The target is an Hpt domain-containing protein from an uncultured Tateyamaria species.

Target sequence: MTQDLIDTATYTELCDAMGADFVAELVNTFLEDAPNMIAALKLGASNGDVDAYRRAAHSIKSNAEVFGAAPLAKQAREMELTGLPVANPPIPTLEAIYADTVRCLRALRDA

Starting nanobody, numbered sequentially along its chain: QVQLVESGGGLVQAGGSLRLSCAASGFTGDLLVMAWYRQAPGKEREWVAAIITSMGFTKYADSVKGRFTISRDNAKNTVYLQMNSLKPEDTAVYYCYVYQGRFYWGQGTQVTVSA

Co-folded model of the target and the binder:
């Protein structure tokens, strides 16, 4: 589970470079901010605001990349690159990956 | 090819100031984490300051809080470390670290603070 959602080599390298306490603080900051990024994504989609949708997807991608959260980063990157579709933006798919990613990040922070 | 070049090191008296620069070249896209580390002779490497661009977040080691400031110039892919009120215990080789898919670090620049 954790290995599939988070590249543990990337996470470990970040801890080695910055210290585990610092990385735990980064995880806490991400967990605090990510719901706002997802809300911005949803609002952009609801309003037909292509730029807001892409900016939110970019933010989610960039934050996920910090931790090696590859599936979340990949999904967000695809949304950023393809832009807001006419129908059915893949927000439920992103949210499912995010929920799993949160569980893995909490486990890594608390280990 | 990616390259990090530190500059701005030197000899300075205690209480003085130095400004370190790290010019990042050869990178495509956003630099996600930019940081400074230091290593004194015979000691372990310690992080000093970091800026996490994706989170709008800066952080400092307790030993340098209030004296050092990390900043960046996104137009030039350059990170700076402004070091004020320098102490002899700040003497070290200072390394620039950046993260974009993997970590990169430079050759280091010597900072020597005399009593």
């Amino acid at each position: 589970m954790t290995q599939d959602l988070i590249d543990t080599a990337t996470y470990t390298e970040l801890c080695d470079a910055m210290g585990a306490d610092f990385v735990a603080e980064l995880v806490n900051t991400f967990l605090e901010d990510a719901p706002n990024m997802i809300a911005a994504l949803k609002l952009g989609a609801s309003n037909g605001d292509v730029d807001a949708y892409r900016r939110a997807a970019h933010s989610i991608k960039s934050n996920a990349e910090v931790f090696g959260a590859a599936p979340l980063a990949k999904q967000a990157r695809e949304m950023e690159l393809t832009g807001l579709p006419v129908a059915n933006p893949p927000i439920p798919t992103l949210e499912a990956i995010y929920a799993d990613t949160v569980r893995c990040l909490r486990a890594l922070r608390d280990a | 090819q990616v390259q990090l070049v530190e500059s701005g090191g030197g000899l300075v008296q205690a209480g003085g100031s130095l400004r370190l620069s790290c010019a990042a070249s050869g990178f495509t896209g956003d630099l996600l984490v930019m940081a400074w580390y230091r290593q004194a002779p015979g000691k372990e490497r310690e992080w000093v300051a970091a800026i996490i661009t994706s989170m709008g977040f800066t952080k400092y080691a307790d030993s340098v809080k209030g004296r050092f400031t990390i900043s960046r110039d996104n137009a030039k892919n350059t990170v700076y470390l402004q070091m004020n009120s320098l102490k002899p215990e700040d003497t070290a080789v200072y390394y620039c670290y950046v993260y974009q898919g993997r970590f990169y670090w430079g050759q280091g620049t010597q900072v020597t603070v005399s009593a």

Every structure and binding outcome here is computed, and none has been checked by experiment.

## D30Y/I52T/F103I

We begin with a mutation in each of the binder's CDR loops. Asp30 in CDR1 hydrogen-bonds to target His58, Ile52 in CDR2 rests against target Phe22 and Leu26, and Phe103 in CDR3 covers target Glu13, Leu14 and Ala17.

We evaluate D30Y/I52T/F103I, and this mutant is predicted to bind far more weakly than the starting design, which remains the current lead. It has no reliable modelled position on the target, so we cannot assign blame.

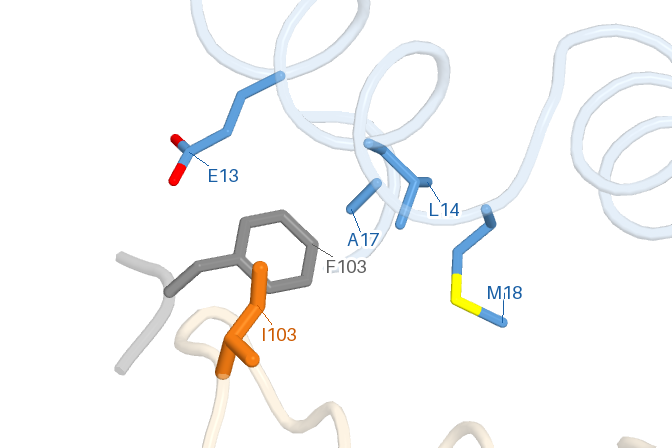
F103I beside target Glu13, Leu14, Ala17 and Met18, with the old side chain gray, the new one orange and the target's residues blue. Dashes in these pictures mark polar contacts in a single prediction; a bond that most other predictions lack is treated as absent in the text.

## L32I

Leu32, in the binder's CDR1, lies against target Ser62, Glu65 and Val66. If we introduce L32I, binding is expected to weaken. The modelled complex is too uncertain to show new contacts. Since these side chains are equal in size, shape may matter: isoleucine branches closer to the backbone.

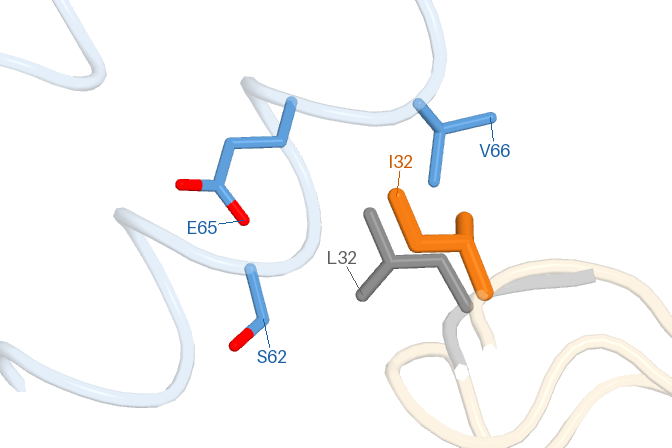
L32I with target Ser62, Glu65 and Val66.

## S54A

In CDR2, binder Ser54 touches target Ser62 and Asn63, and its backbone hydrogen-bonds to Asn63. For S54A, the predicted binding outlook is positive, and this mutant becomes the current lead.

Ala54 keeps the backbone bond and the Ser62 contact. Elsewhere, binder Met55 trades target Thr29 for Val66, binder Tyr99 bonds to the Val66 backbone, and binder Phe103 reaches target Met18. The hydroxyl appears dispensable, and removing it may let the loops settle differently.

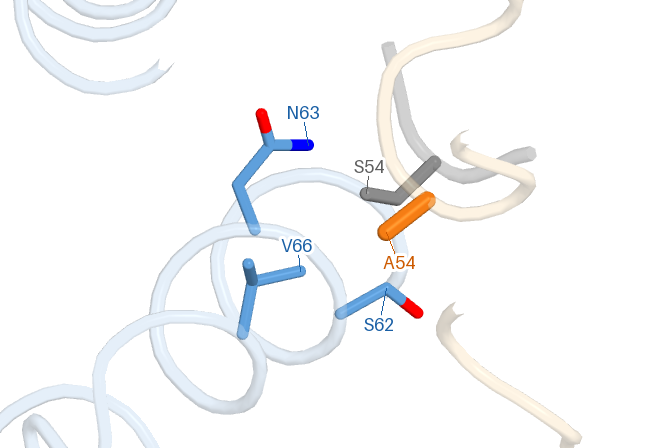
S54A with target Ser62, Asn63 and Val66.

## I52V/M55A/Y99F

Here we trim three binder side chains. Ile52 touches target Phe22 and Leu26; Met55 touches target Leu26, Val66 and Phe67; and Tyr99, in CDR3, leans on Val66 and bonds to its backbone.

Against the current lead, the computed binding outcome for I52V/M55A/Y99F is a large loss. No dependable bound structure emerges. Losing methionine's hydrophobic reach or tyrosine's hydroxyl could be costly, but this mutant cannot separate the effects.

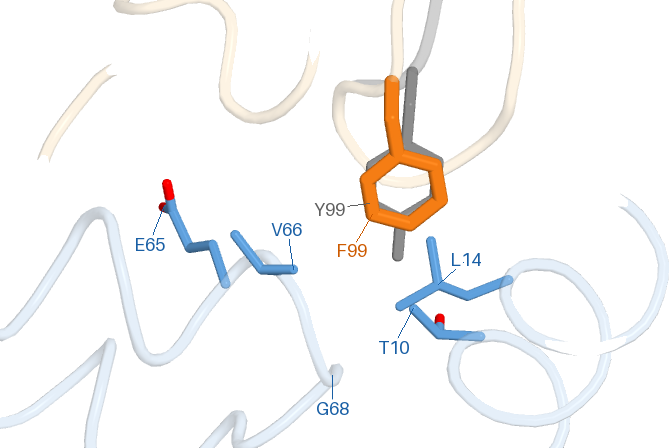
Y99F with target Thr10, Leu14, Glu65 and Val66.

## I52L

Now we change only binder Ile52, the partner of target Phe22 and Leu26. Binding-wise, I52L is predicted to be impaired.

Leucine touches the same pair, and binder Tyr97 picks up target Ala17. However, binder Tyr99 loses its bond to target Val66, and binder Phe103 leaves target Met18. Moving the side chain's branch point may shift how the whole nanobody sits.

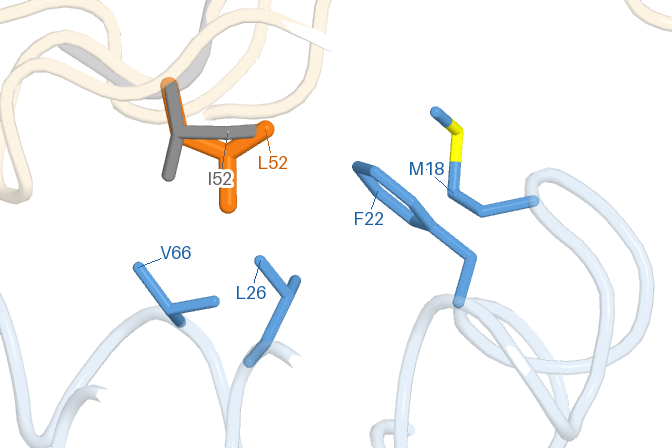
I52L with target Met18, Phe22, Leu26 and Val66.

## F103P

The binder's Phe103 ring spreads across target Glu13, Leu14, Ala17 and Met18. On evaluation, F103P is predicted to bind more weakly than the current lead.

Proline only grazes Glu13. Binder Met55 and Tyr99 both lose target Val66, although CDR2 gains contacts with target Phe22, Thr29 and Phe30. Proline is probably too short to cover this helical surface, and it may also distort CDR3.

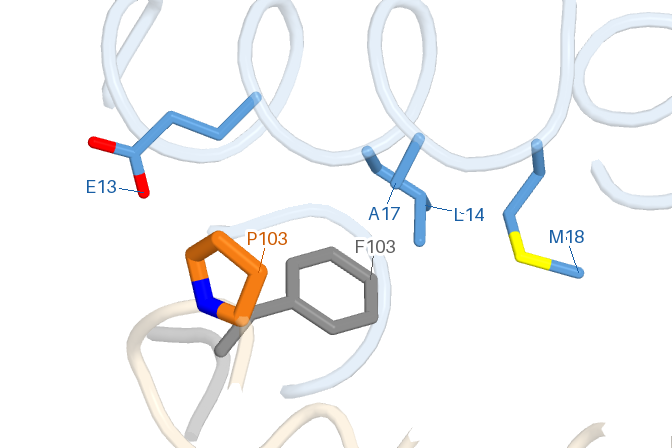
F103P with target Glu13, Leu14, Ala17 and Met18.

## A54R

Binder Ala54 sits against target Ser62, its backbone bonded to target Asn63. If we introduce A54R, predicted binding weakens sharply. The mutant cannot be placed with confidence. A plausible reading is that a long, charged side chain has no room where the loop approaches the helix so closely.

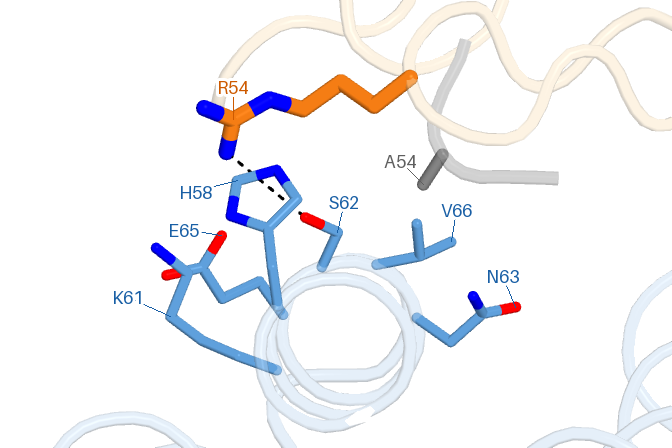
A54R with target His58, Lys61, Ser62, Asn63 and Glu65.

## D30Q/V33Y/K59N

In the binder's CDR1, Asp30 now brushes target His58, Lys61 and Ser62, and Val33 brushes target Met18. In CDR2, Lys59 lies against target Phe22 and forms a salt bridge with target Glu25.

The computed binding outlook for D30Q/V33Y/K59N is strongly negative, with no trustworthy structure to inspect. Neutral asparagine cannot form the salt bridge, and tyrosine may crowd position 33, but both explanations are conjecture.

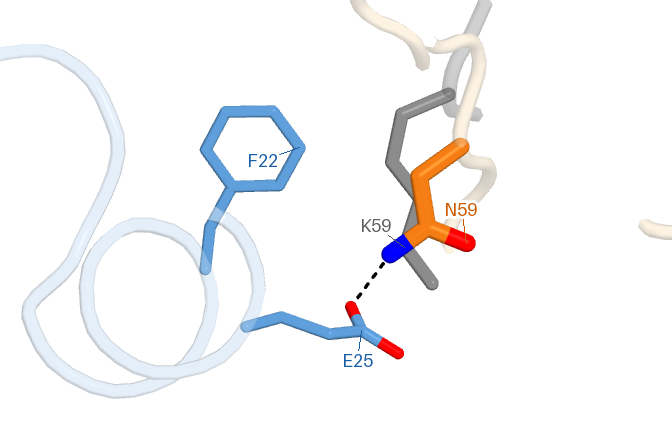
K59N with target Phe22 and Glu25.

## F57V/Y99R/G101D

Binder Phe57, in CDR2, touches target Leu26 and Thr29. In CDR3, Tyr99 contacts target Val66 and bonds to its backbone, while Gly101 skims target Thr10. The predicted binding outcome for F57V/Y99R/G101D is a gain, and all three mutations join the current lead.

Val57 meets target Phe22 and Leu26. Arg99 stays against Val66 and bonds to the backbones of both target Glu65 and Val66, while Asp101 makes no lasting contact. Binder Ile52 adds target Val66, and binder Met55 adds target Thr29 and Phe30. Arginine's hydrogen-bond donors suit backbone carbonyls, and the smaller valine may let CDR2 nestle closer, but we cannot credit either separately.

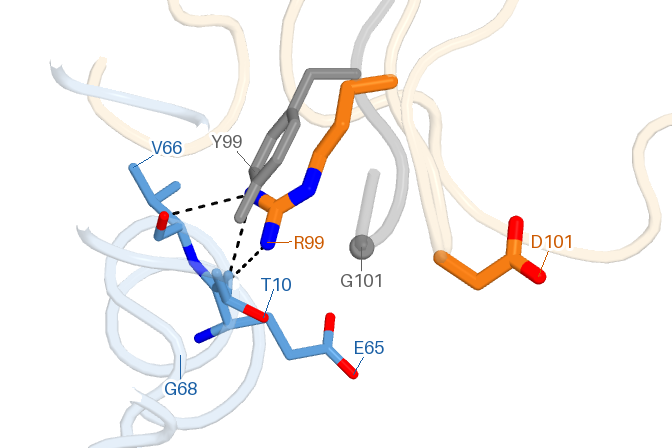
Y99R/G101D with target Thr10, Glu65, Val66 and Gly68.

## D30S/V33Y/M55Y

Binder Asp30 lightly touches target His58 and Ser62, and binder Val33 rests on target Met18. Binder Met55 occupies a largely hydrophobic patch of target Leu26, Thr29, Phe30, Val66 and Phe67.

In modelled binding, D30S/V33Y/M55Y is severely impaired. We get no reliable arrangement of the two proteins. Either bulky tyrosine might obstruct the fit, though we have no contacts to confirm it.

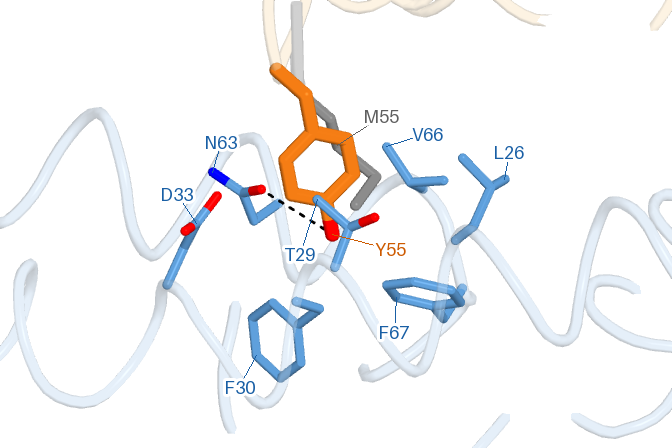
M55Y with target Leu26, Thr29, Phe30, Val66 and Phe67.

## G29E/V33I

Both mutations fall in the binder's CDR1, where Gly29 has no stable contact and Val33 meets target Met18. We evaluate G29E/V33I, and it is predicted to bind more strongly than the current lead, which it replaces.

Glu29 also has no steady partner, and Ile33 only grazes target Leu14. The contacts do not explain this gain.

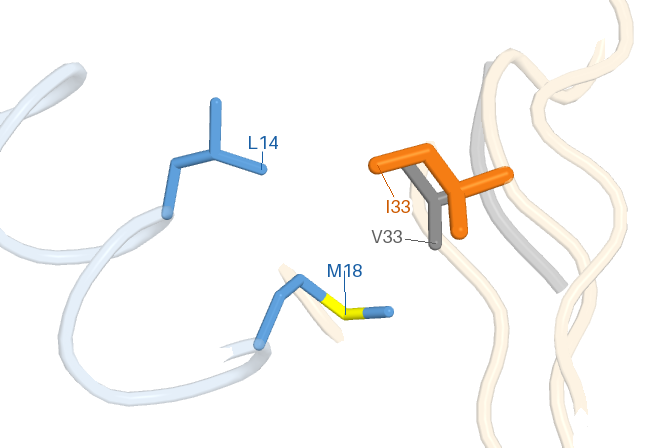
V33I with target Leu14 and Met18.

## L32N/I33L/I52T

On the binder, Leu32 touches target Ser62 and Glu65, Ile33 skims target Leu14, and Ile52 meets target Phe22 and Leu26. If we introduce L32N/I33L/I52T, binding is expected to weaken greatly.

Asn32 moves to target Val66, Leu33 reaches target Met18 and Phe22, and Thr52 hardly reaches Leu26. Binder Tyr37 and Ala50 gain contacts, but binder Ala54 loses target Ser62 and Asn63, and binder Tyr97 loses target Ala17. Swapping hydrophobic side chains for polar ones may unseat the binder despite the added contacts.

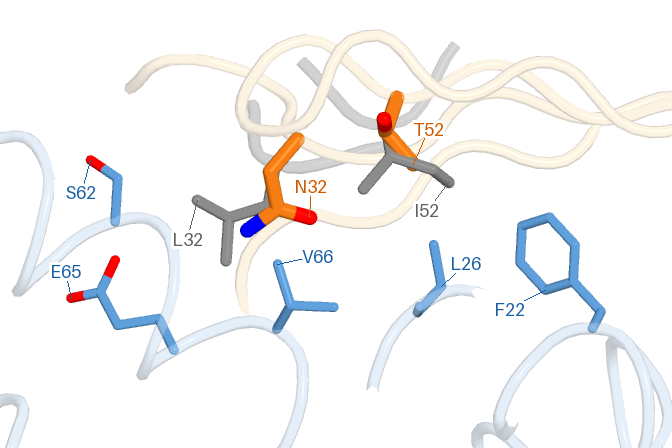
L32N/I52T with target Phe22, Leu26, Ser62, Glu65 and Val66.

## D30S/I52T/Y97G

In the current lead, Asp30 hydrogen-bonds to target His58, Ile52 contacts target Phe22 and Leu26, and CDR3's Tyr97 covers target Ala17. For D30S/I52T/Y97G, the predicted binding outlook is very poor.

Ser30 and Gly97 hold no steady contacts, and Thr52 just brushes Leu26. Despite new contacts elsewhere, binder Ala54 loses its backbone bond and binder Met55 leaves target Leu26 and Thr29. Threonine again looks too polar for this site, but it never appears alone.

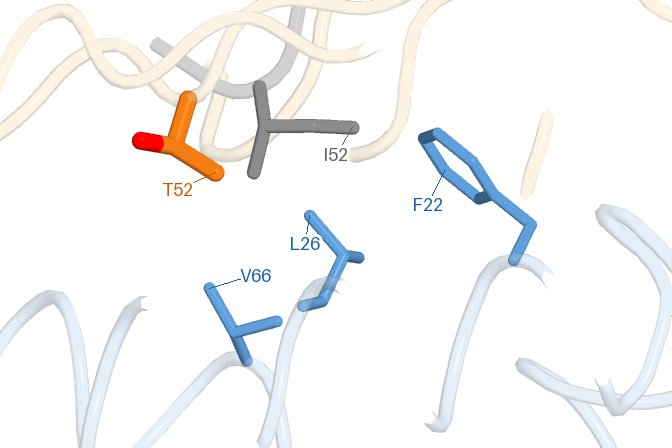
I52T with target Phe22, Leu26 and Val66.

## I52V/A54S/G56R

Within the binder's CDR2, Ile52 meets target Phe22 and Leu26, Ala54 engages target Ser62 and Asn63, and Gly56 has no regular partner. Against the current lead, the computed binding outcome for I52V/A54S/G56R is a wash, so we carry nothing forward.

Val52 keeps both partners and adds target Val66. Ser54 retains its contacts and adds a bond to the Ser62 backbone, while Arg56 finds no steady partner. Serine ranked below alanine earlier, so its cost may be offset here or depend on its surroundings.

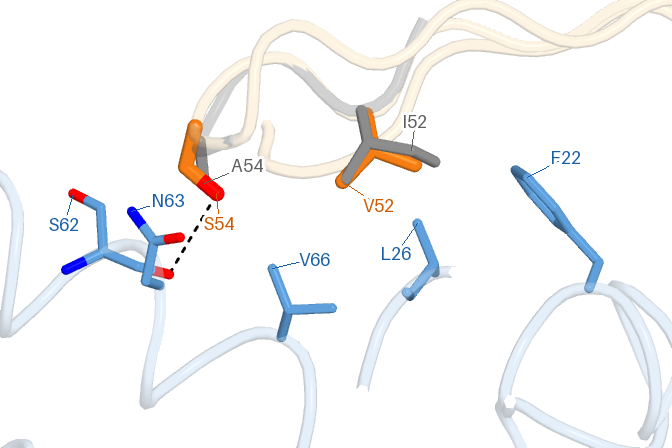
I52V/A54S with target Phe22, Leu26, Ser62, Asn63 and Val66.

## A54N

We return to binder Ala54, with its contact to target Ser62 and backbone bond to target Asn63. Binding-wise, A54N is predicted to be heavily impaired.

Asn54 touches and hydrogen-bonds to Ser62, but the Asn63 bond disappears, and binder Met55 loses target Val66. Together with arginine's result, this suggests that only small residues let the backbone come close enough.

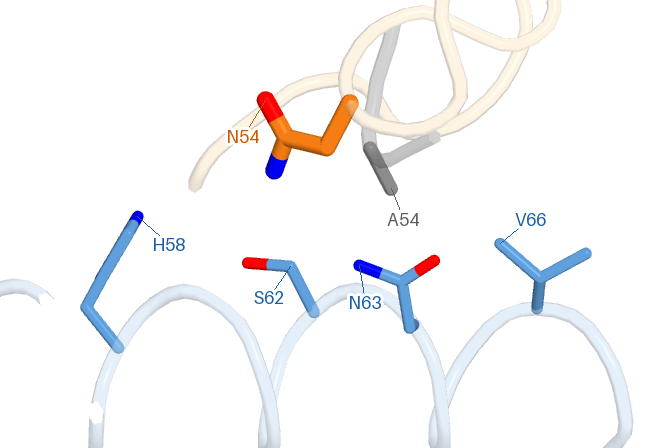
A54N with target His58, Ser62, Asn63 and Val66.

## I52V/T53S

Binder Ile52 lies on target Phe22 and Leu26, while its neighbor Thr53 has no consistent target contact. On evaluation, I52V/T53S is predicted to bind about as strongly as the current lead, which we keep.

Val52 preserves both contacts, and Ser53 stays uninvolved. Valine shares isoleucine's nonpolar character and early branching, which probably explains the tolerance. That points toward the other mutations in the earlier I52V/M55A/Y99F loss.

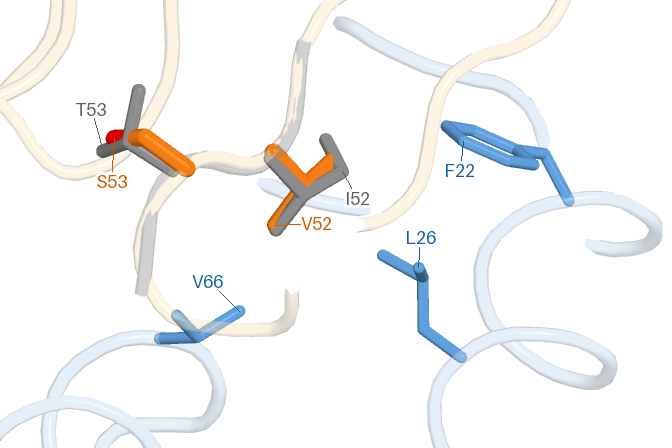
I52V/T53S with target Phe22, Leu26 and Val66.

## M55Y

Binder Met55 reaches among target Leu26, Thr29, Phe30, Val66 and Phe67. If we introduce M55Y alone, modelled binding falls steeply.

Tyrosine gains target Asn63 but gives up Phe30 and Val66. Binder Val57 also loses Leu26, and the salt bridge from binder Lys59 to target Glu25 breaks. A rigid ring probably cannot follow the contours that flexible methionine fits, and so displaces its neighbors.

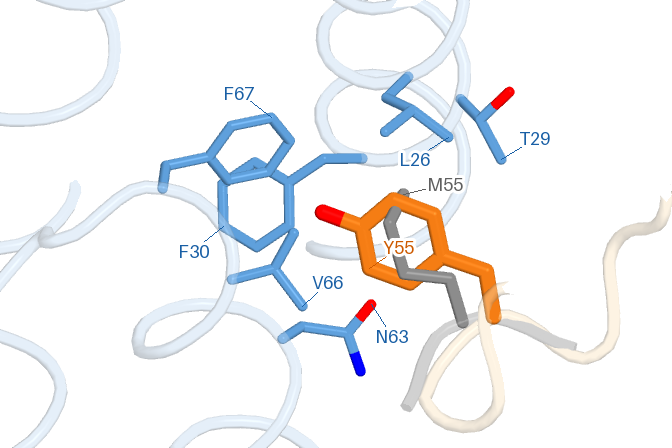
M55Y with target Leu26, Thr29, Phe30, Asn63, Val66 and Phe67.

## L32Y/K59R/Y97H

On the binder, Leu32 contacts target Ser62 and Glu65, Lys59 touches target Phe22 and pairs with Glu25, and Tyr97 covers target Ala17. The computed binding outlook for L32Y/K59R/Y97H is strongly unfavorable.

Tyr32 keeps the same partners. Arg59 keeps Phe22 but lacks the salt bridge, His97 scarcely reaches Ala17, and binder Met55 loses target Val66. Positive charge alone may not secure the bridge, although the accompanying mutations cloud that reading.

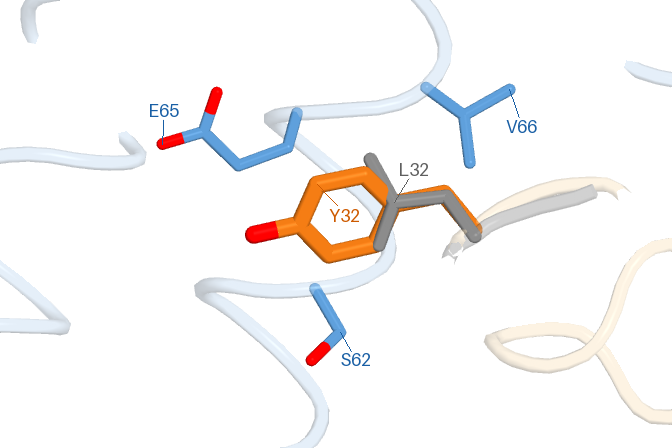
L32Y with target Ser62, Glu65 and Val66.

## D30I/V57P/F103I

Binder Asp30 bonds to target His58, binder Val57 touches target Leu26, and binder Phe103 spans target Glu13, Leu14 and Ala17. Relative to the current lead, the predicted binding outcome for D30I/V57P/F103I is a large loss.

Ile30 merely brushes target His58 and Ser62, Pro57 shifts to target Thr29, and Ile103 retains only Glu13. Binder Tyr97 and Arg99 gain packing against target Met18 and Val66, respectively. The missing hydrogen bond, a constrained CDR2 and the lost aromatic coverage could all contribute.

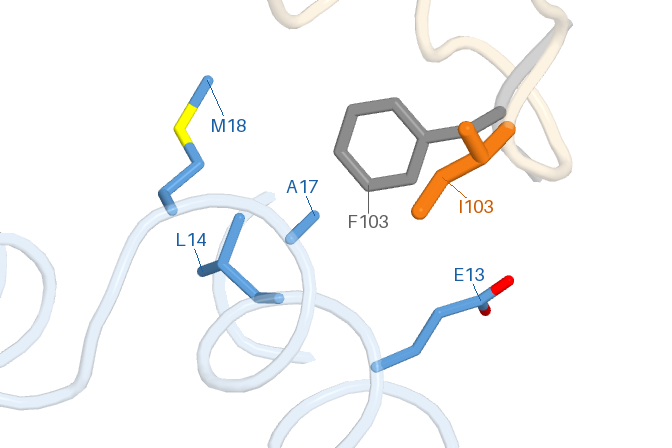
F103I with target Glu13, Leu14, Ala17 and Met18.

## What this target wants

Our best design carries G29E/V33I/S54A/F57V/Y99R/G101D. It is predicted to bind far better than the start, with moderate confidence in the modelled interface.

Its sequence is: QVQLVESGGGLVQAGGSLRLSCAASGFTEDLLIMAWYRQAPGKEREWVAAIITAMGVTKYADSVKGRFTISRDNAKNTVYLQMNSLKPEDTAVYYCYVRQDRFYWGQGTQVTVSA

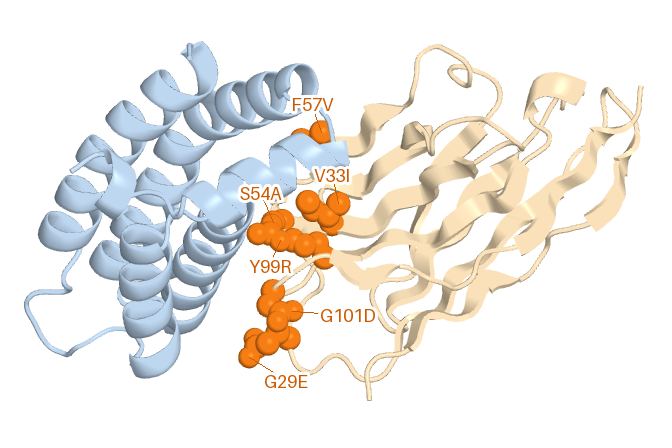
The final complex, with the target pale blue, the binder pale orange and side chains that differ from the start as orange spheres.

The predictions favor a close, hydrophobic fit between CDR2 and the target's helices. Binder position 52 suits isoleucine or valine against target Phe22 and Leu26. Position 54 should be small, preferably alanine, so that its backbone reaches target Asn63. Position 55 favors flexible methionine in the patch around target Phe30, Val66 and Phe67.

Around that center, the predictions favor binder Leu32 against target Ser62 and Glu65, and the binder's Phe103 ring over target Glu13, Leu14 and Ala17. With evidence only from combined mutations, they also support binder Val57 on target Leu26, Lys59 paired with target Glu25, Arg99 bonding to the target backbone, Asp30 at target His58 and Tyr97 over target Ala17.

They disfavor arginine or asparagine at binder position 54, tyrosine at 55, proline at 103 and, less certainly, threonine at 52. Even L32I and I52L weaken predicted binding, so this surface appears to care about a side chain's shape as well as its hydrophobicity.